Substitutions in a helical minibinder directed at a Streptomyces acyl carrier protein

The target was an acyl carrier protein from Streptomyces, a member of the family that holds growing chains during fatty acid and polyketide synthesis. Its site comprised short helices and adjoining loops, with exposed aromatic side chains among polar and charged ones. All structures and binding outcomes described here were computed, and none was measured.

Target sequence: MTQWTPHSSRTTVEWLSDLPRSDRAEALENIVETEFKESLLMADEDVLPHDQSFFDLGLTSLSITKLKQRLEDILHVELDANLLFNQPTVQAVLEHIMHDRLPDLFGAPEPVPAQQPASSAAPADPLLQDVLKDLYES

Starting binder, 67 residues: SMAKVLHAQVNFGEKEGYLDPDTAQNMRRTIDAAENSTDPIIIEKVGFMIIVIAEELRKYEKKLAAQ

In silico complex, binder last:
């Protein structure tokens, strides 16, 4: 409890909003893929099919429920349970987040003045990892 | 029968609007498939279906109570 340390004050959504728009979809994909791979006990280097039913991939009803809750907590959105049942794929989850829940981050084009291109091309951005760790340790 | 109870819940949810028509139809197919199968994948789909119905109903009831 006394192990409080200063960290990024940004939520995951705020962190995404600070990325150039061209980088946000890949960043979201990496966030979502990480949670799915953890639930499926996959290694980071394994390829996760985005167009296959996650029931066919081996998720149980309980695992999907907990995964939904984790994504909702990470992104501070409510995921549509109707959609998850009707279209149970990683691709549908990503499209739902981008188009139905966070459209301001992904839908509106604008000039990109970014003179600070993110040198982090890796899916697991260290800043995101720090935010997640600090949330769980508060 | 349990299948009849689940069909009634799906029909009610669609009627009240907290289950959309495409999802309700997929749920009906899932219930029917489960009656004729012991496939673990179908069983897990039914399990998730039940969770979704309960969650959507509870959100719907909370919305009505806030009117």
């Amino acid at each position: 409890m006394t192990q409080w340390t200063p960290h990024s004050s940004r939520t995951t959504v705020e962190w995404l909003s600070d990325l150039p728009r061209s980088d946000r979809a890949e960043a979201l994909e990496n966030i979502v893929e990480t949670e799915f791979k953890e639930s499926l006990l996959m290694a980071d280097e394994d390829v996760l099919p985005h167009d296959q039913s996650f029931f066919d991939l081996g998720l149980t009803s309980l695992s999907i429920t907990k995964l939904k809750q984790r994504l909702e907590d990470i992104l501070h959105v409510e995921l549509d349970a109707n959609l998850l049942f009707n279209q149970p794929t990683v691709q549908a989850v990503l499209e739902h987040i981008m188009h139905d829940r966070l459209p301001d981050l992904f839908g509106a084009p604008e000039p990109v003045p970014a003179q600070q291109p993110a040198s982090s091309a890796a899916p697991a951005d260290p800043l995101l990892q720090d935010v997640l760790k600090d949330l769980y340790e508060s | 029968s349990m299948a009849k109870v689940l069909h009634a819940q799906v029909n009610f949810g669609e009627k009240e609007g907290y289950l959309d028509p495409d999802t309700a139809q997929n749920m009906r197919r899932t219930i029917d498939a489960a009656e004729n199968s012991t496939d673990p994948i179908i069983i897990e789909k039914v399990g998730f279906m039940i969770i979704v119905i309960a969650e959507e109903l509870r959100k719907y009831e909370k919305k009505l109570a806030a009117q």

In the starting model, the binder's third helix lay across the target's Phe55, Ser61 and Phe85, while its second helix and the preceding loop met the target's Asn82, Phe85 and Asn86. Each step was made on the current lead, the best design up to that point, and compared with it.

Step 1 put glutamate in place of Asp20, and the variant was predicted to be about as able to bind as the current lead. This binder loop residue had formed a backbone hydrogen bond to the target's Asn82. Glutamate only grazed Asn82, but the binder's Glu56 gained a hydrogen bond to it, which may have compensated. The starting design remained the lead.

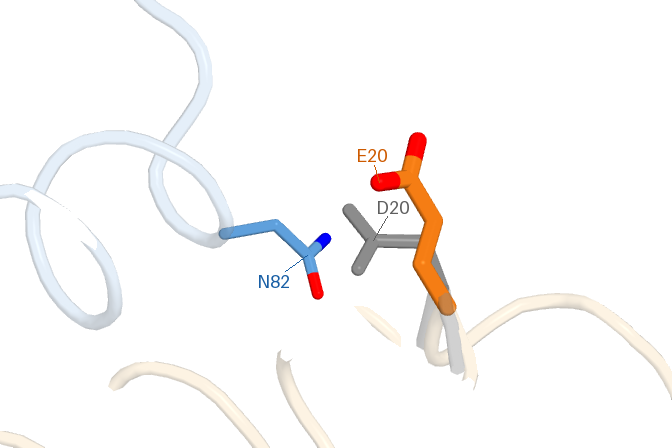
Glutamate in place of Asp20 near the target's Asn82, with the old side chain gray, the new one orange and target residues blue. The close-ups each come from a single predicted structure, whose polar contacts are dashed; some don't hold up in repeat predictions, and the text doesn't count them.

Step 2 combined isoleucine in place of Thr23 with methionine in place of Glu44, giving what was probably a far weaker binder. On the second helix, Ile23 packed against the target's Asn82 and Asn86 but lacked threonine's hydrogen bond to the Asn82 backbone. On the third, Glu44 had hydrogen bonded to both the backbone and side chain of the target's Ser61; methionine retained only a backbone bond and lost contact with the target's Phe55. Lost polar pairing was a plausible cause, although neither substitution was isolated. Both were discarded.

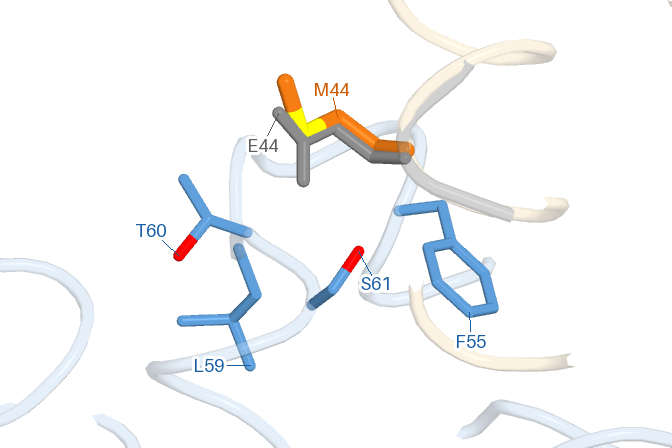
Methionine in place of Glu44, with the target's Phe55, Thr60 and Ser61.

Step 3 introduced arginine in place of Lys45, which preserved predicted binding. Lysine had rested against the target's Phe55 from the third helix. Arginine did likewise, and also reached the target's Phe85, packing against it and hydrogen bonding to its backbone. The added contacts brought no evident advantage, and lysine was retained.

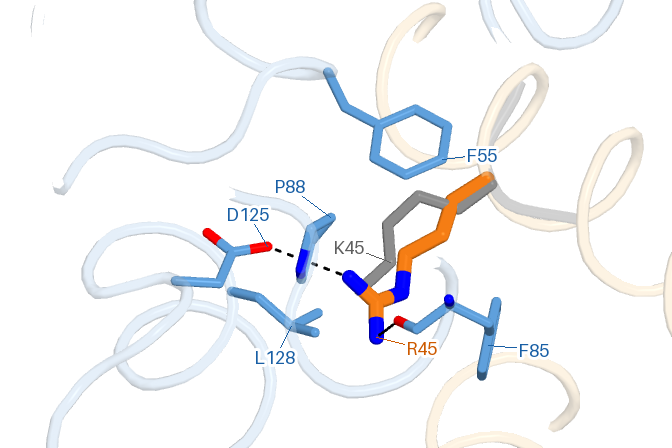
Arginine in place of Lys45, with the old binder overlaid on the new pose near the target's Phe55 and Phe85.

Step 4, tryptophan in place of Asn26 with phenylalanine in place of Glu44, amounted to a large loss for modelled binding. Asn26, on the second helix, had hydrogen bonded to the target's Asn86, and Glu44 to its Ser61. The variant could not be placed reliably on the target, so its contacts were unknown. Exchanging two polar partners for bulky rings may have cost both hydrogen bonds and fit. The lead was unchanged.

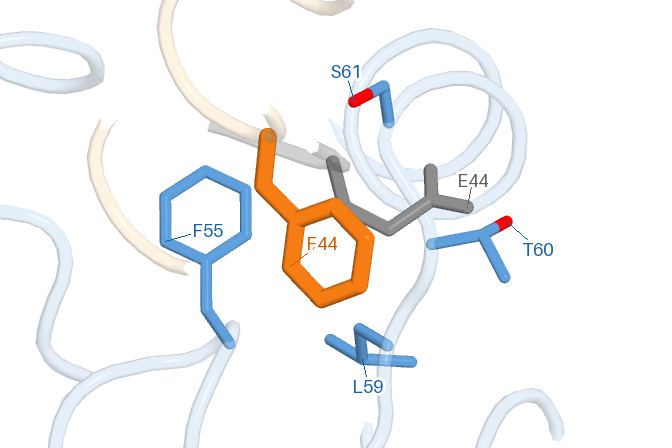
Phenylalanine in place of Glu44, with the target's Phe55, Thr60 and Ser61.

In step 5, with valine in place of Ile41 and tryptophan in place of Met49, predicted affinity decreased sharply. These third-helix residues had lain against the target's Phe55 and Phe85, respectively. Again no dependable complex emerged. A rigid indole might fit poorly where flexible methionine had served, but this step could not separate that effect from the shortening at position 41. Neither substitution was kept.

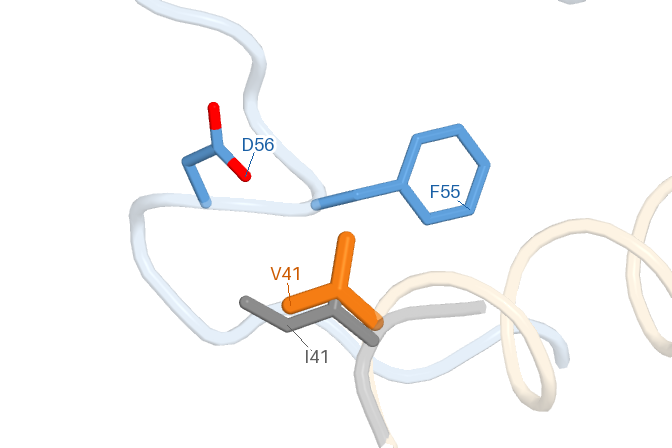
Valine in place of Ile41, beside the target's Phe55 and Asp56.

For step 6, isoleucine in place of Leu19 with tryptophan in place of Glu56, the computed verdict was favorable. In the binder's loop, Leu19 had only brushed the target's Asn82, whereas isoleucine packed against it. On the third helix, Glu56 had sat near the target's Asp80, a pairing of like charges that tryptophan removed while making little contact itself. The binder's Val52 also gained packing against Asn82, and Thr23 lost it. Relief of repulsion, closer packing or both could have accounted for the gain. This variant became the current lead.

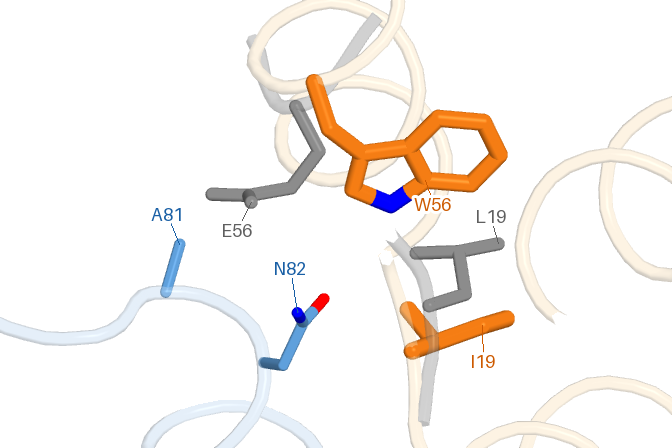
Tryptophan in place of Glu56 and isoleucine in place of Leu19, with the target's Ala81 and Asn82.

Step 7 placed valine in place of Thr23 and was predicted to leave the binder better able to bind. In the current lead, this threonine packed against the target's Asn86 and no longer hydrogen bonded to Asn82. Valine, similar in shape but without a hydroxyl, kept that packing and may have avoided the cost of burying an unpaired polar group. The neighboring binder residue Asp22 gained a hydrogen bond to Asn86, although Glu44 lost contact with the target's Phe55. Valine was carried forward with Ile19 and Trp56.

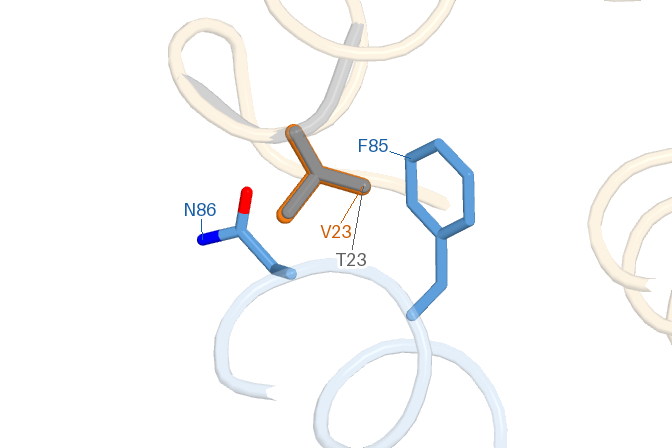
Valine in place of Thr23, with the old binder overlaid on the new pose near the target's Phe85 and Asn86.

Step 8 paired phenylalanine in place of Ala8 with tryptophan in place of Ile41, and the result probably bound far more weakly than the current lead. Position 8, on the first helix, had no persistent target contact in either form. Ile41 had packed against the target's Phe55, but tryptophan merely skimmed Phe55 and Asp56. The larger ring apparently fitted less well, though phenylalanine might also have disturbed the binder's own fold. The pair was set aside.

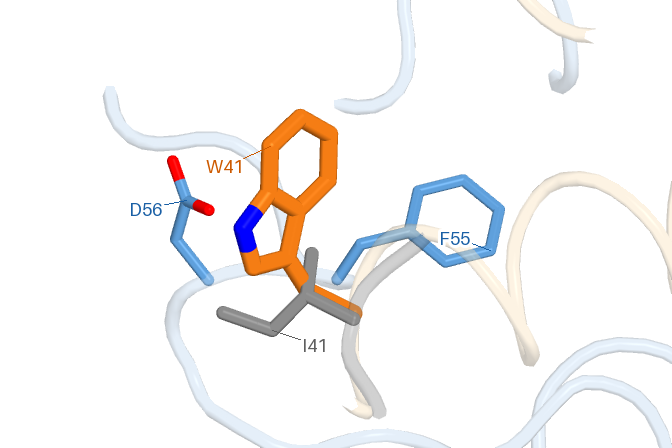
Tryptophan in place of Ile41, beside the target's Phe55 and Asp56.

Step 9 introduced alanine in place of Gly47, which left modelled binding essentially intact. Both residues made only glancing contact with the target's Ser61 from the third helix. Alanine generally stabilizes helices relative to glycine, but its methyl group added no appreciable contact here, and the lead kept glycine.

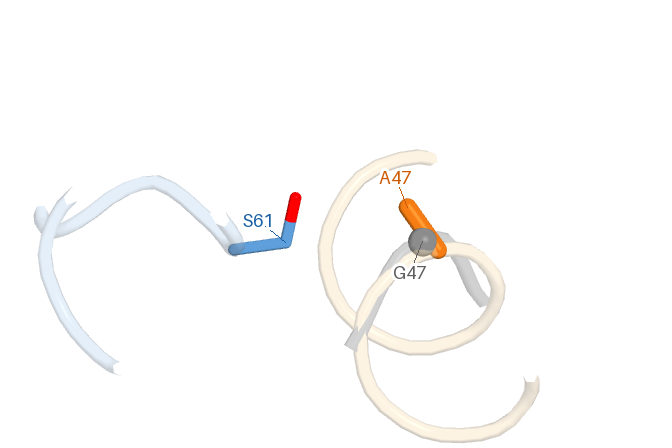
Alanine in place of Gly47, near the target's Ser61.

Step 10, serine in place of Lys4 with phenylalanine in place of Met49, represented a large predicted loss. Position 4, on the first helix, made no lasting target contact before or after. Phenylalanine still packed against the target's Phe85, but the binder's Asn26 lost contact with that ring, Asp22 lost its hydrogen bond to the target's Asn86, and Val52 left the target's Asn82. New contacts from Ile19 and Trp56 to Asn82 did not compensate. Together with step 5, this suggested that aromatic bulk at position 49 unsettled its neighbors, although it was never tested alone. Neither change was adopted.

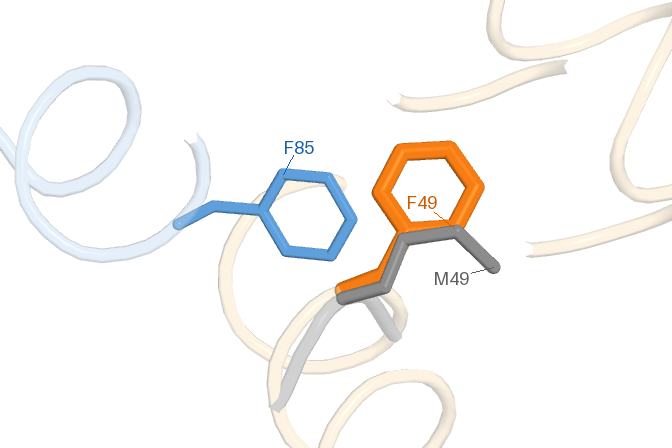
Phenylalanine in place of Met49, against the target's Phe85.

In step 11, with tyrosine in place of Glu55, computed affinity fell steeply. This third-helix glutamate had formed a salt bridge with the target's Lys68, which a neutral ring could not reproduce, and the variant found no reliable binding position. As a single substitution, it pointed directly to position 55, although the lost charge and the added bulk could both have contributed. Glutamate stayed.

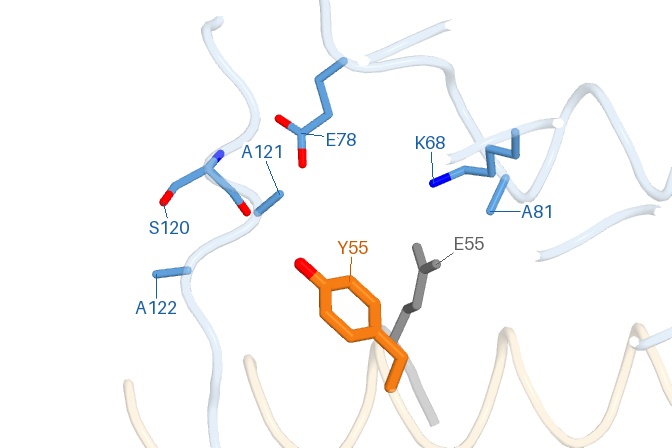
Tyrosine in place of Glu55, with the variant overlaid on the earlier pose near the target's Lys68, Glu78 and Ala81.

For step 12, arginine in place of Lys15 with tyrosine in place of Asp20, the predicted verdict was unfavorable. Neither position, on the first helix and the loop respectively, made sustained target contact in the current lead or the variant. The binder's Ile19 gained packing against the target's Asn82, so the contacts did not explain the decline. The lead was retained.

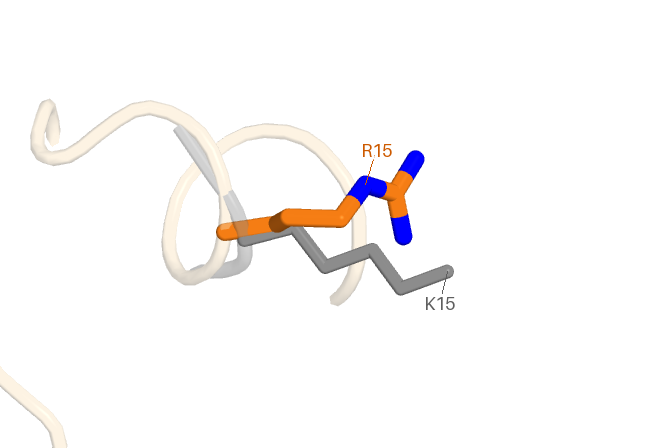
Arginine in place of Lys15, with no target residue close enough to be drawn.

Step 13 put serine in place of Glu44 and methionine in place of Val52, and the variant was expected to be much less able to bind. Serine touched the target's Phe55 but lost glutamate's packing against Thr60 and both hydrogen bonds to Ser61, presumably being too short. Farther along the third helix, methionine kept valine's contacts with the target's Ala81 and Asn82 and added Phe85. The binder shifted on the target, and its Glu55 lost the salt bridge to Lys68. Either substitution could have driven that shift, and both were dropped.

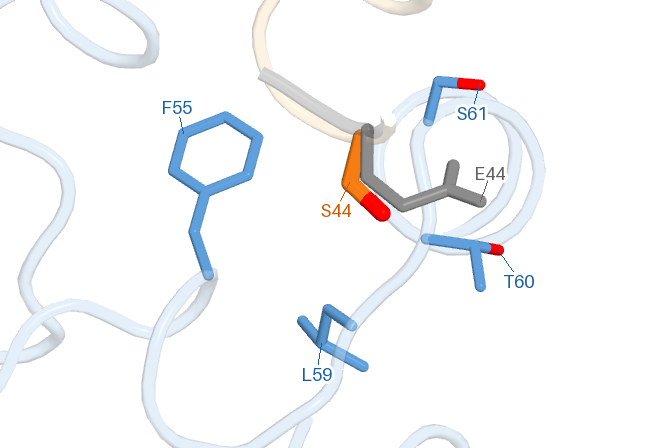
Serine in place of Glu44, with the target's Phe55, Thr60 and Ser61.

Step 14 combined isoleucine in place of Val52 with glutamate in place of Arg58, probably yielding a weaker binder than the current lead. Isoleucine stayed against the target's Ala81 but exchanged Asn82 for Phe85, while the binder's Ile19 and Trp56 picked up contacts with Asn82. Position 58, also on the third helix, had no stable target contact either way. Extra bulk at position 52 may have been unwelcome, as might the charge reversal near an acidic protein. The lead was unchanged.

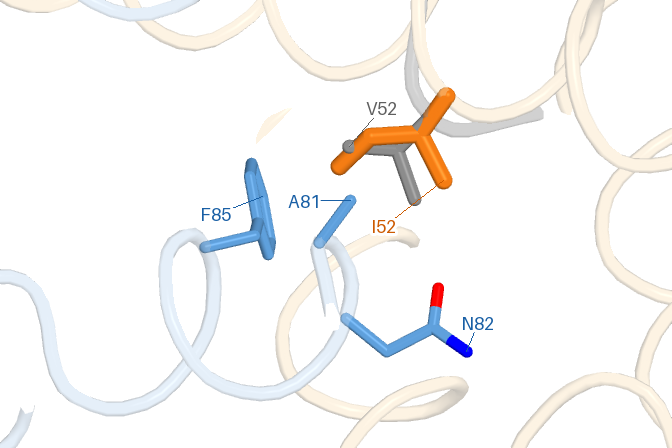
Isoleucine in place of Val52, with the target's Ala81, Asn82 and Phe85.

Step 15 introduced glutamine in place of Phe48 and leucine in place of Glu61, which greatly loosened predicted binding. From the middle of the third helix, Phe48 had packed against the target's Phe55, Ser61, Ile64, Leu84 and Phe85, whereas the binder's Glu61 had no regular contact. No credible complex was obtained. Putting a polar amide into that largely hydrophobic pocket was the likelier cause, though it was not isolated. Both substitutions were rejected.

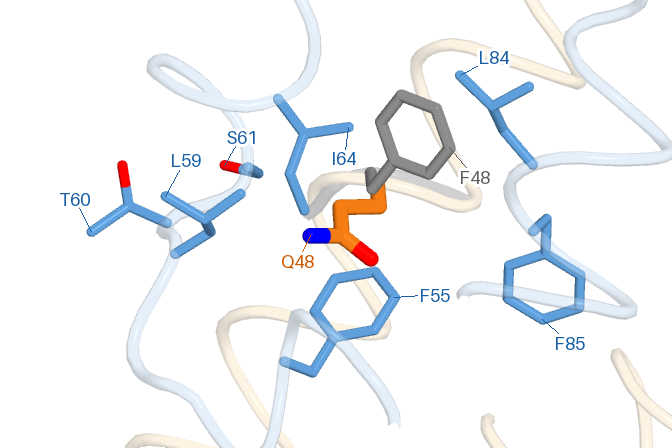
Glutamine in place of Phe48, with the variant overlaid on the earlier pose near the target's Phe55, Ile64, Leu84 and Phe85.

Step 16, valine in place of Ile41 with alanine in place of Glu61, made no appreciable difference to modelled binding. Valine maintained the packing against the target's Phe55, and binder position 61 still had no consistent contact. This tolerance, albeit in a later lead, made Trp49 the more probable source of the loss in step 5. The lead was not replaced.

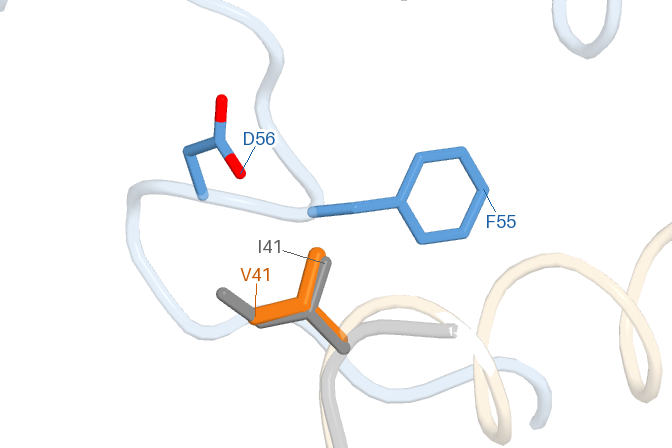
Valine in place of Ile41, with the target's Phe55 and Asp56.

The best design overall was therefore that of step 7, with isoleucine in place of Leu19, valine in place of Thr23 and tryptophan in place of Glu56. It was predicted to bind far better than the starting design, through a confidently modelled interface.

Final binder: SMAKVLHAQVNFGEKEGYIDPDVAQNMRRTIDAAENSTDPIIIEKVGFMIIVIAEWLRKYEKKLAAQ

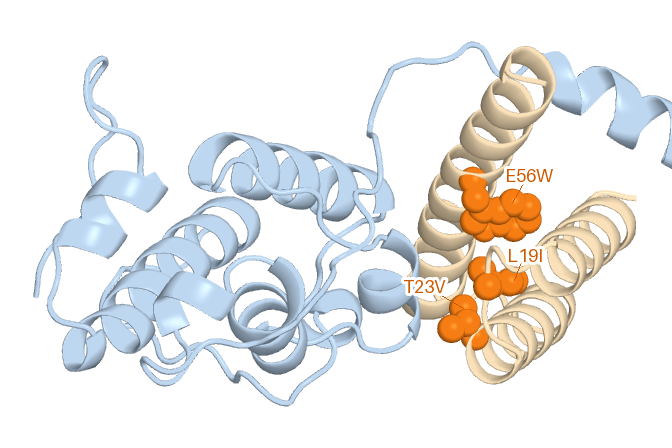
The final complex, with the target pale blue, the binder pale orange and side chains that differ from the start as orange spheres.

Taken together, the predictions favored a hydrophobic center held between polar anchors. The binder's Phe48 occupied the pocket lined by the target's Phe55, Ile64, Leu84 and Phe85. Around it, the preferred side chains were nonaromatic: isoleucine or valine at 41 and lysine or arginine at 45 against the target's Phe55, methionine at 49 against its Phe85, and compact valine at 52 against its Ala81 and Asn82. The anchors were the binder's Glu44, hydrogen bonded to the target's Ser61, and Glu55, paired with its Lys68. Beside the target's Asn86, the models favored valine at binder position 23, flanked by hydrogen bonds from Asp22 and Asn26. Isoleucine at 19 and uncharged tryptophan at 56 were favored as a pair. The changes to avoid, inferred mostly from paired substitutions, were replacing either anchoring glutamate, making position 48 polar, adding bulk at 41, 49 or 52, and possibly placing an acid near the target's Asp80.